The target is an acyl carrier protein from Rhodospirillales.

Target sequence: MEEMQNDRDSVFQDICGFLEQYNRNKVEITGSTDLNSDLNIDSVAAMDIIMEVEDRYEIDIPINLVAELRTVDDLVSAVQKQKEAG

Starting antibody Fv, numbered sequentially along each chain: VH: EVQLLESGGGLVQPGGSLRLSCAASGFNVVFFAMSWVRQAPGKGLEWVSSIYPDYPIGYYADSVKGRFTISRDNSKNTLYLQMNSLRAEDTAVYYCARRNNFNHSGETSGGVWGQGTTVTVSS VL: QAVLTQPASLSASPGASASLTCTLRSGFNIGLKGIYWYQQKPGSPPQYLLRYYSDSEKQQGSGVPSRFSGSKDASANAGILLISGLQSEDEADYYCMINHSGIMVFGGGTKLTVL

Computed backbone of the complex, before any changes:
């Protein structure tokens, strides 16, 4: 149980690292941070981020899940789900 | 055993066309990211194109964009590279490669590579 | 644009170690990239060696001896392939690669000579 939370925390930190190049306003990134409204990440940048994440973890995030991602937590959860699906 | 076998290379004049094939065995191409990578004589490796699961379009290097089209035929378990308007600088050995994917393989990363097929564009 | 730079050549003695560097252009962070290494001998296709992200997140290619290992030098923004106990058959070209924005970015390759 603690190991699962530590893995989720590690995924969150990795994703925050990917997002920093888009964090021009230097806001604090939390799980509730909205990719579009808080970080101004448009659909092109979002797809680039998804591909970086897919490559980092060697997973595929289904395109229907990608279309529903809004927040950093959504992305973290999608990564964990796909890591466990294998 | 997972294997990739490229074919369709040959000698062609500038402006000509070729279609490369990459026959896959031991896995289904639809579930993996598939790429073409080329190597000109005496040169390094250069990424050409990729196609991803569930994504509607391929990705291309700027040097081939508009001239090359990546596709796959699920019924034949084969990846293709259609090369049009060929130029001398497209002369290379063309490799196909598969990226490993935890969702379907659970195996080593870094992918599987074929043996290559040679394309020579010359007058 | 992400660019990987490798020295063109490196020489080392049998039984010694070789440290092959793969430097990512400034403006990009090697710490956020899985680094792939490939070996290529003359007349043969590249063969996958290993991927390194971190000491807790790394993969060795099938049949690749443990004397091949990966690491990163964060201060140099570089990936490193270490080959220990060099053997004559390790003489080859070595390429690093990262995935970035849906494309594969290769280094220019290092020719390792074992003398």

All structures and binding changes here are computed from predicted interfaces, not measured.

## Variant 1

Q: Heavy-chain D54 rests against target I63, and heavy-chain N103 hydrogen-bonds to target Q82 and the D60 backbone. Do D54Y and N103V together improve binding over the starting design, our first reference?

A: No, predicted binding is on a par, and the reference stays. Y54 packs against target E54 and I63, while V103 loses both hydrogen bonds. Gains and losses may cancel.

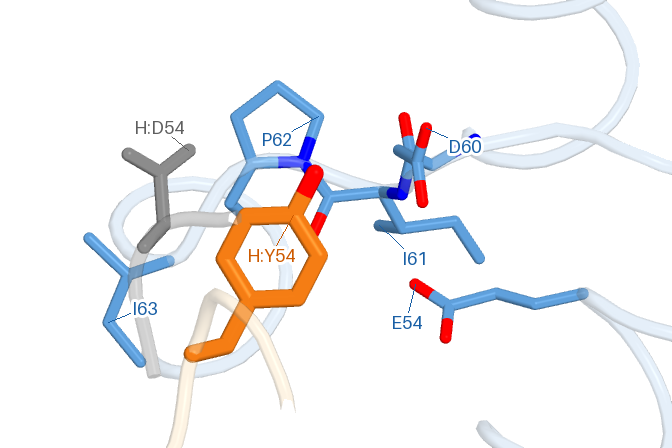
Heavy-chain D54Y near target E54 and I63, with the old side chain gray, the new one orange and target residues blue. Each close-up shows one of several predicted models, with close polar atoms joined by dashes; some don't hold up in repeat predictions, and the text doesn't count them.

## Variant 2

Q: Light-chain S101 hydrogen-bonds through its backbone to target E52. What does S101R do to affinity?

A: It raises predicted affinity, and this variant becomes the reference. R101 forms salt bridges with target D48 and E52 and a hydrogen bond to Y22. A long, positive side chain probably suits these two acids, which lie one helical turn apart.

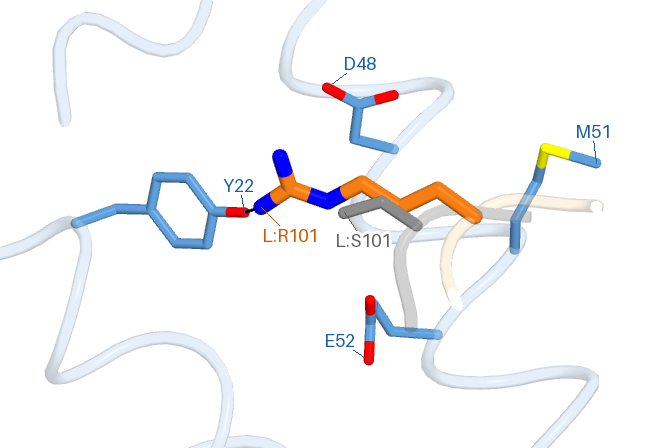
Light-chain S101R with target Y22, D48, M51 and E52.

## Variant 3

Q: Heavy-chain S109, in CDR-H3, hydrogen-bonds to target E58. Would I regret ordering S109R?

A: Probably; predicted binding gets worse, so S109 stays. The arginine has no reliably modelled position, which leaves the cause uncertain.

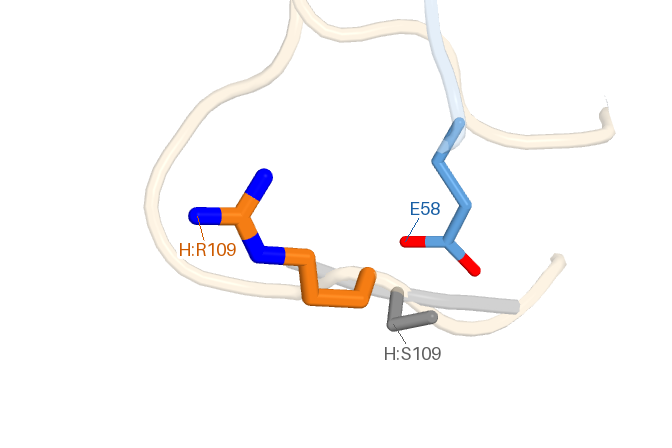
Heavy-chain S109R with target E58.

## Variant 4

Q: Heavy-chain N101 only brushes target E58 and I59 in the reference. Does N101Y improve binding?

A: No, predicted binding declines, and the edit is dropped. Y101 packs against target E58 and D60 and hydrogen-bonds to D60, but heavy-chain N100 loses its hold on E58. The ring may gain its contacts at its neighbor's expense.

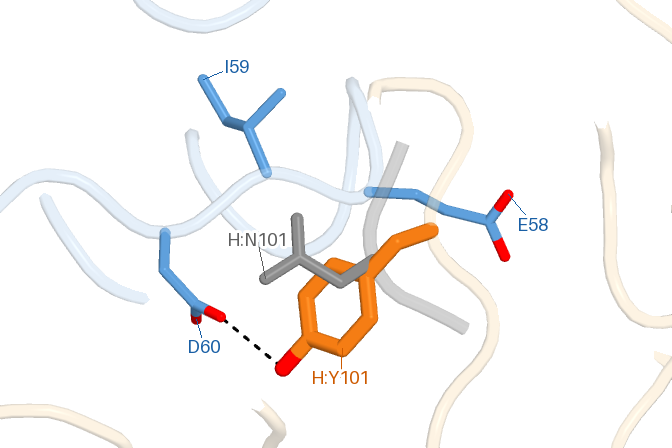
Heavy-chain N101Y with target E58, I59 and D60.

## Variant 5

Q: Heavy-chain S109H also replaces the serine bonded to target E58. What does it do to affinity?

A: It leaves predicted affinity about unchanged, and the reference stands. H109 makes no lasting target contact, while heavy-chain N103 gains contacts with target I59 and D60. Losing the serine's bond therefore seems insufficient to explain the S109R result.

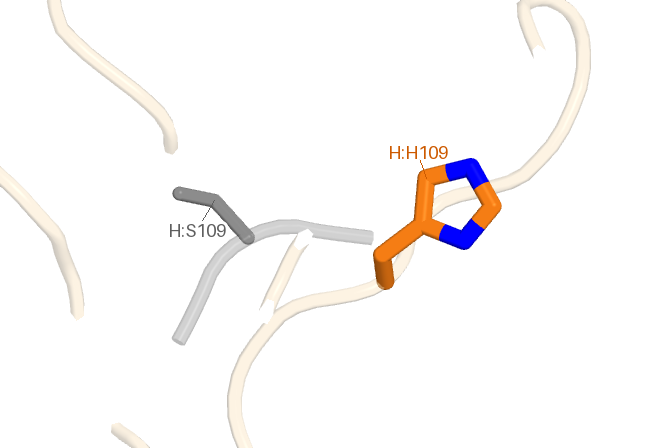
Heavy-chain S109H, with the old binder laid onto the new pose and no target residue close enough to draw.

## Variant 6

Q: Light-chain N99, in CDR-L3, lies against target D55. Is N99Y an edit I would regret?

A: No, it greatly improves predicted binding and joins the reference. Y99 still packs against target D55, now alongside heavy-chain R99, and heavy-chain F102 gains contacts with target E58 and G86. The larger ring may fill space and help seat CDR-H3.

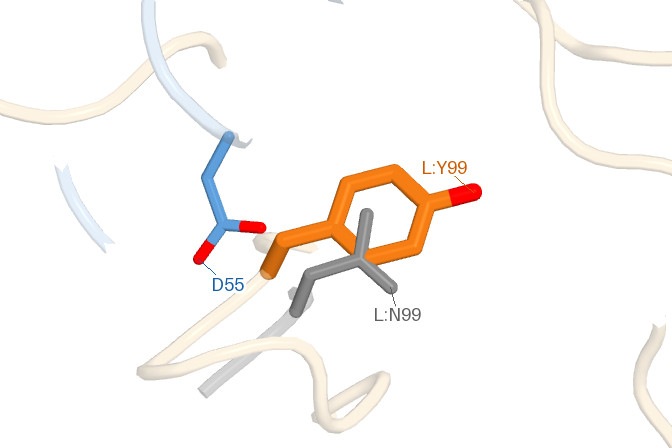
Light-chain N99Y with target D55.

## Variant 7

Q: Light-chain framework residue R51 hydrogen-bonds to the target R56 backbone and touches E58, while light-chain Y99 lies against target D55. Do R51T and Y99Q improve binding?

A: No, predicted binding declines sharply, and neither is kept. T51 has no stable target contact. Q99 still touches target D55, but heavy-chain R99 no longer packs there. Losing the arginine's reach, the ring's bulk or both could be responsible.

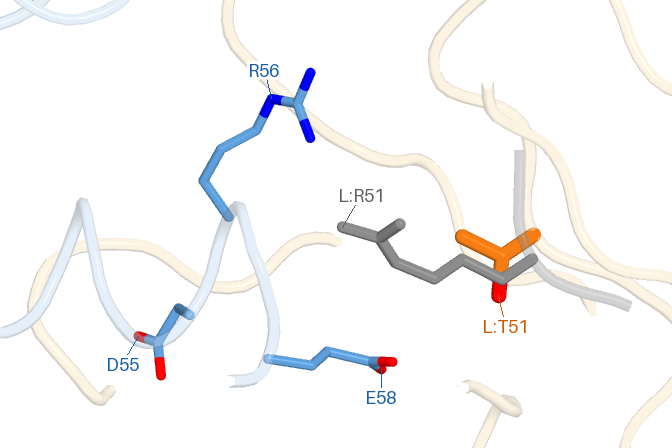
Light-chain R51T with target D55, R56 and E58.

## Variant 8

Q: Light-chain Y53, in CDR-L2, hydrogen-bonds to target D14 and R56 and leans on R56. How does Y53D affect affinity?

A: Predicted affinity stays about level, so Y53 remains. D53 forms a salt bridge with target R56, but light-chain E57 loses its own. One acid apparently just takes over from another.

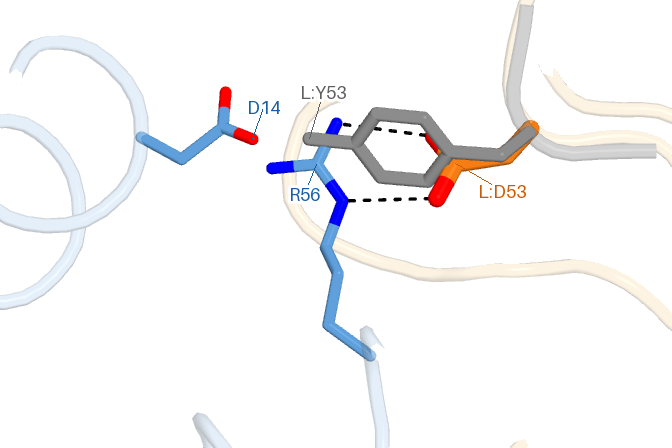
Light-chain Y53D with target D14 and R56.

## Variant 9

Q: Heavy-chain N103 contacts target I59, D60 and Q82, and light-chain R101 pairs with target D48 and E52. Would I regret ordering N103V with R101L?

A: Probably; predicted binding gets much worse, and the reference holds. V103 only grazes the target, and L101 packs against target D48 and E52 without salt bridges. Since variant 1 tolerates N103V, the lost charge is the likelier cause, though neither edit is tested alone.

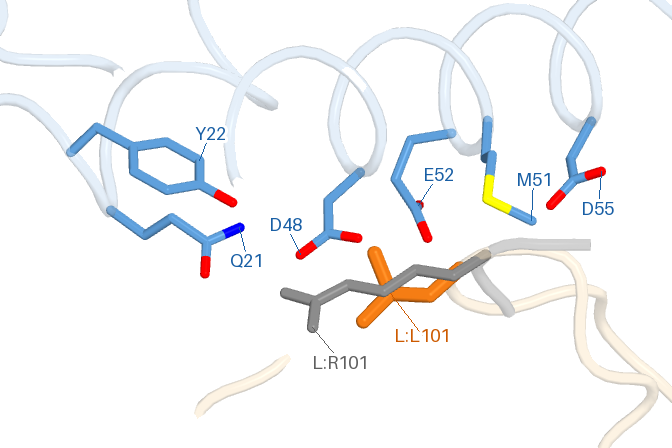
Light-chain R101L with target D48, M51, E52 and D55.

## Variant 10

Q: Heavy-chain Y59, in CDR-H2, sits against target M51. Does Y59I bind better than the reference?

A: No, modelled binding declines, so Y59 stays. The isoleucine hardly reaches target M51, and light-chain R101 loses its salt bridge to target E52. Despite new hydrogen bonds elsewhere, the shorter side chain seems to support this helix less well.

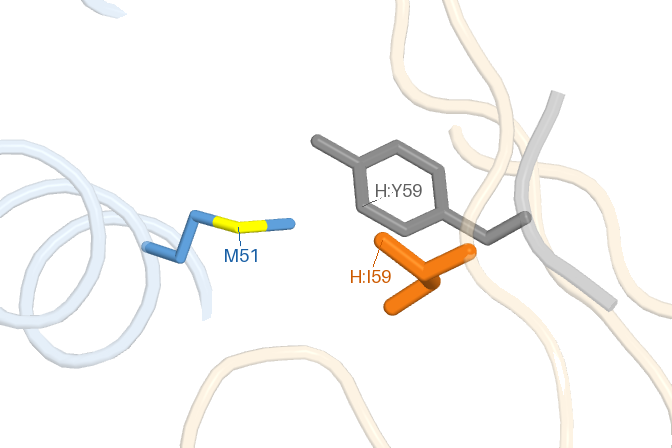
Heavy-chain Y59I with target M51.

## Variant 11

Q: Light-chain E57 forms a salt bridge with target R56, and light-chain H100 hydrogen-bonds to target E52. What do E57W and H100K do to affinity?

A: They lower predicted affinity steeply and are discarded. W57 packs against target R56, Y57 and K83, while K100 only skims target D55. Light-chain R101 also loses its bonds to target E52 and D55. The added packing probably cannot replace these polar contacts, but either edit could be responsible.

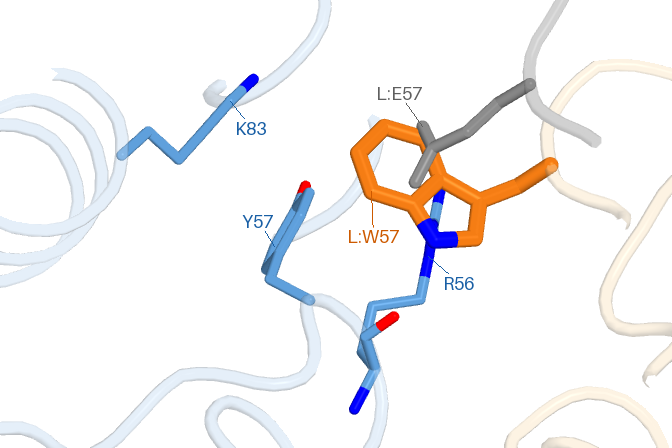
Light-chain E57W with target R56, Y57 and K83.

## Variant 12

Q: Heavy-chain Y52 scarcely meets target D60, and light-chain L32 rests on target G17 and F18. Would I regret combining Y52R and L32Q?

A: No, predicted binding improves, and both enter the reference. R52 forms a salt bridge with target E54 and a hydrogen bond to the I61 backbone. Q32 stays against target F18 and bonds to the G17 backbone. These polar gains may outweigh lost heavy-chain packing on target M47, M51 and I63, though neither edit can be credited alone.

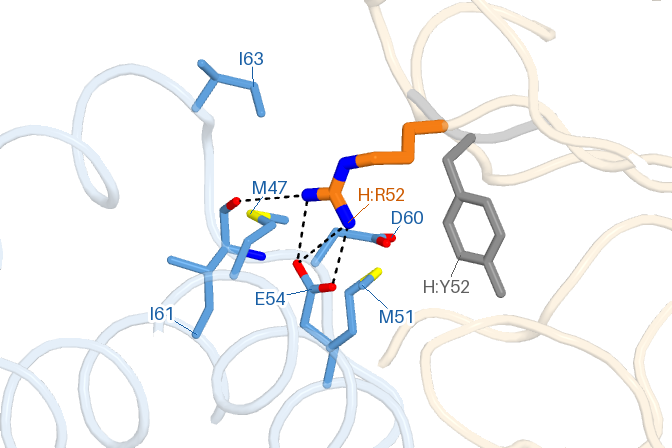
Heavy-chain Y52R with target E54, D60 and I61.

## Variant 13

Q: Heavy-chain R99 and light-chain E57 form salt bridges with target D55 and R56, respectively. Do R99A and E57Y improve binding?

A: No, predicted binding falls far below the reference, which stays. A99 loses steady contact, the new tyrosine lies against target R56, Y57 and E58 and bonds to K83, and the binder shifts. Removing two adjacent charge pairs together plausibly loosens its anchorage.

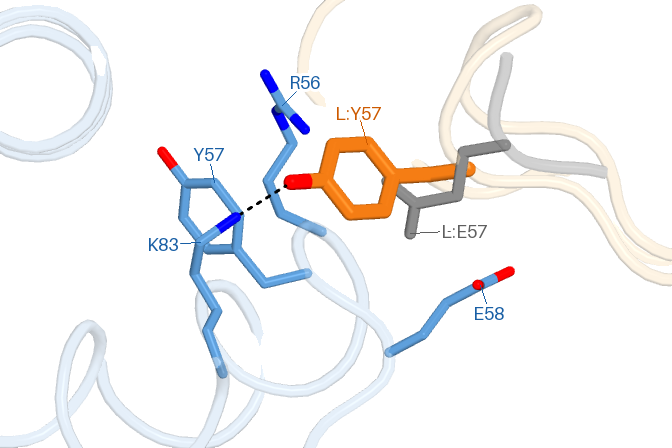
Light-chain E57Y with target R56, Y57, E58 and K83, the old binder laid onto the new pose.

## Variant 14

Q: Light-chain E57D shortens the acid paired with target R56. What happens to affinity?

A: Computed affinity is about unchanged, and the reference keeps E57. D57 makes the same salt bridge, suggesting that either length serves if the charge remains.

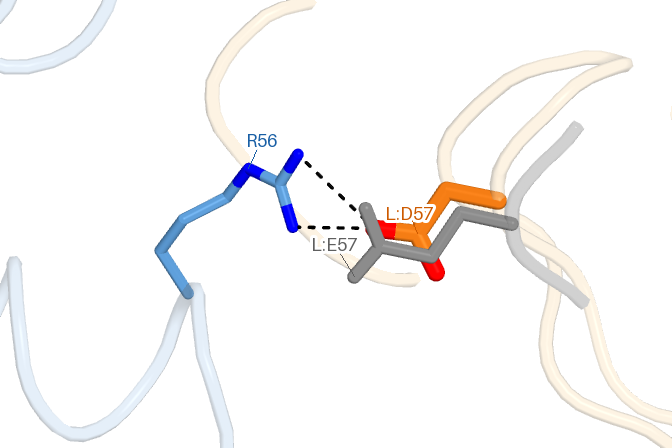
Light-chain E57D with target R56.

## Variant 15

Q: Heavy-chain R52 bonds to target E54 and I61, while heavy-chain N103 bonds to target Q82 and touches A85. Would I regret ordering R52S with N103R?

A: Not really; predicted binding is about the same, and the reference stands. S52 loses steady contact, while R103 hydrogen-bonds to the backbone of target K81, E84 and G86. Either these bonds compensate, or R52 contributes less than its contacts suggest.

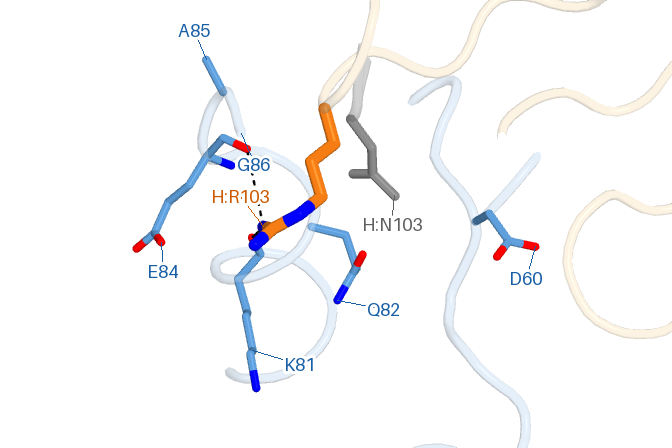
Heavy-chain N103R with target K81, Q82, E84, A85 and G86.

## Variant 16

Q: Heavy-chain N103 meets target Q82 and A85, and light-chain E57 pairs with target R56. Do N103Q and E57D improve binding?

A: No, predicted binding is on a par, and neither is carried forward. Q103 makes a backbone hydrogen bond with target G86, and D57 keeps the salt bridge. With E57D neutral alone, N103Q appears roughly neutral too.

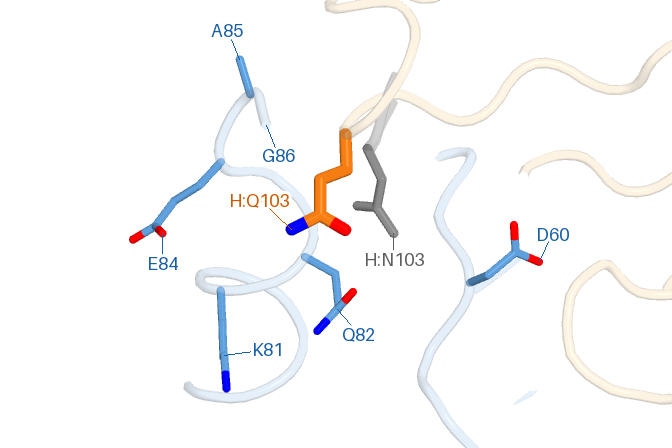
Heavy-chain N103Q with target Q82, A85 and G86.

## What the predictions favor

The best design is variant 12, with far better predicted binding than the start. It carries heavy-chain Y52R and light-chain L32Q, N99Y and S101R.

Final sequence: VH: EVQLLESGGGLVQPGGSLRLSCAASGFNVVFFAMSWVRQAPGKGLEWVSSIRPDYPIGYYADSVKGRFTISRDNSKNTLYLQMNSLRAEDTAVYYCARRNNFNHSGETSGGVWGQGTTVTVSS VL: QAVLTQPASLSASPGASASLTCTLRSGFNIGQKGIYWYQQKPGSPPQYLLRYYSDSEKQQGSGVPSRFSGSKDASANAGILLISGLQSEDEADYYCMIYHRGIMVFGGGTKLTVL

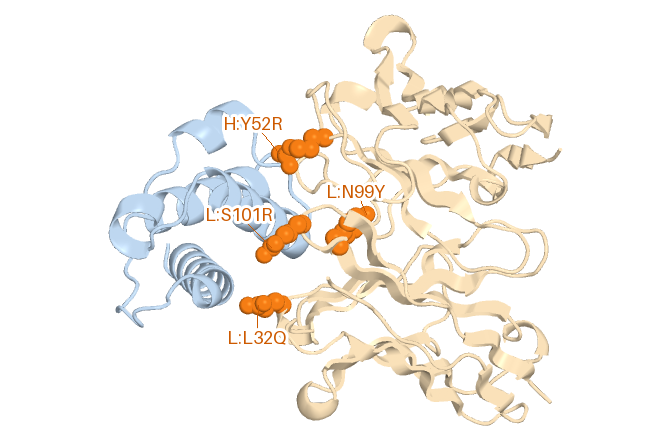
The whole final complex, with the target pale blue, the binder pale orange and side chains that differ from the start as orange spheres.

The predictions favor a binder that complements the largely acidic target stretch from D48 to D60. The clearest preferences are arginine at light-chain 101, reaching target D48 and E52, and tyrosine at light-chain 99, against target D55. Heavy-chain R52 and light-chain Q32 are favored as a pair.

Combined edits suggest, less directly, keeping heavy-chain R99 opposite target D55, light-chain R51 beside target E58, and either acid at light-chain 57 for target R56. Heavy-chain 103 appears to accept several side chains.

The predictions argue against tyrosine at heavy-chain 101, arginine at heavy-chain 109 and isoleucine at heavy-chain 59. They also warn against exchanging charge pairs for packing: every variant that puts an uncharged residue in place of light-chain R101 or E57, always alongside a second edit, is predicted to bind much more weakly.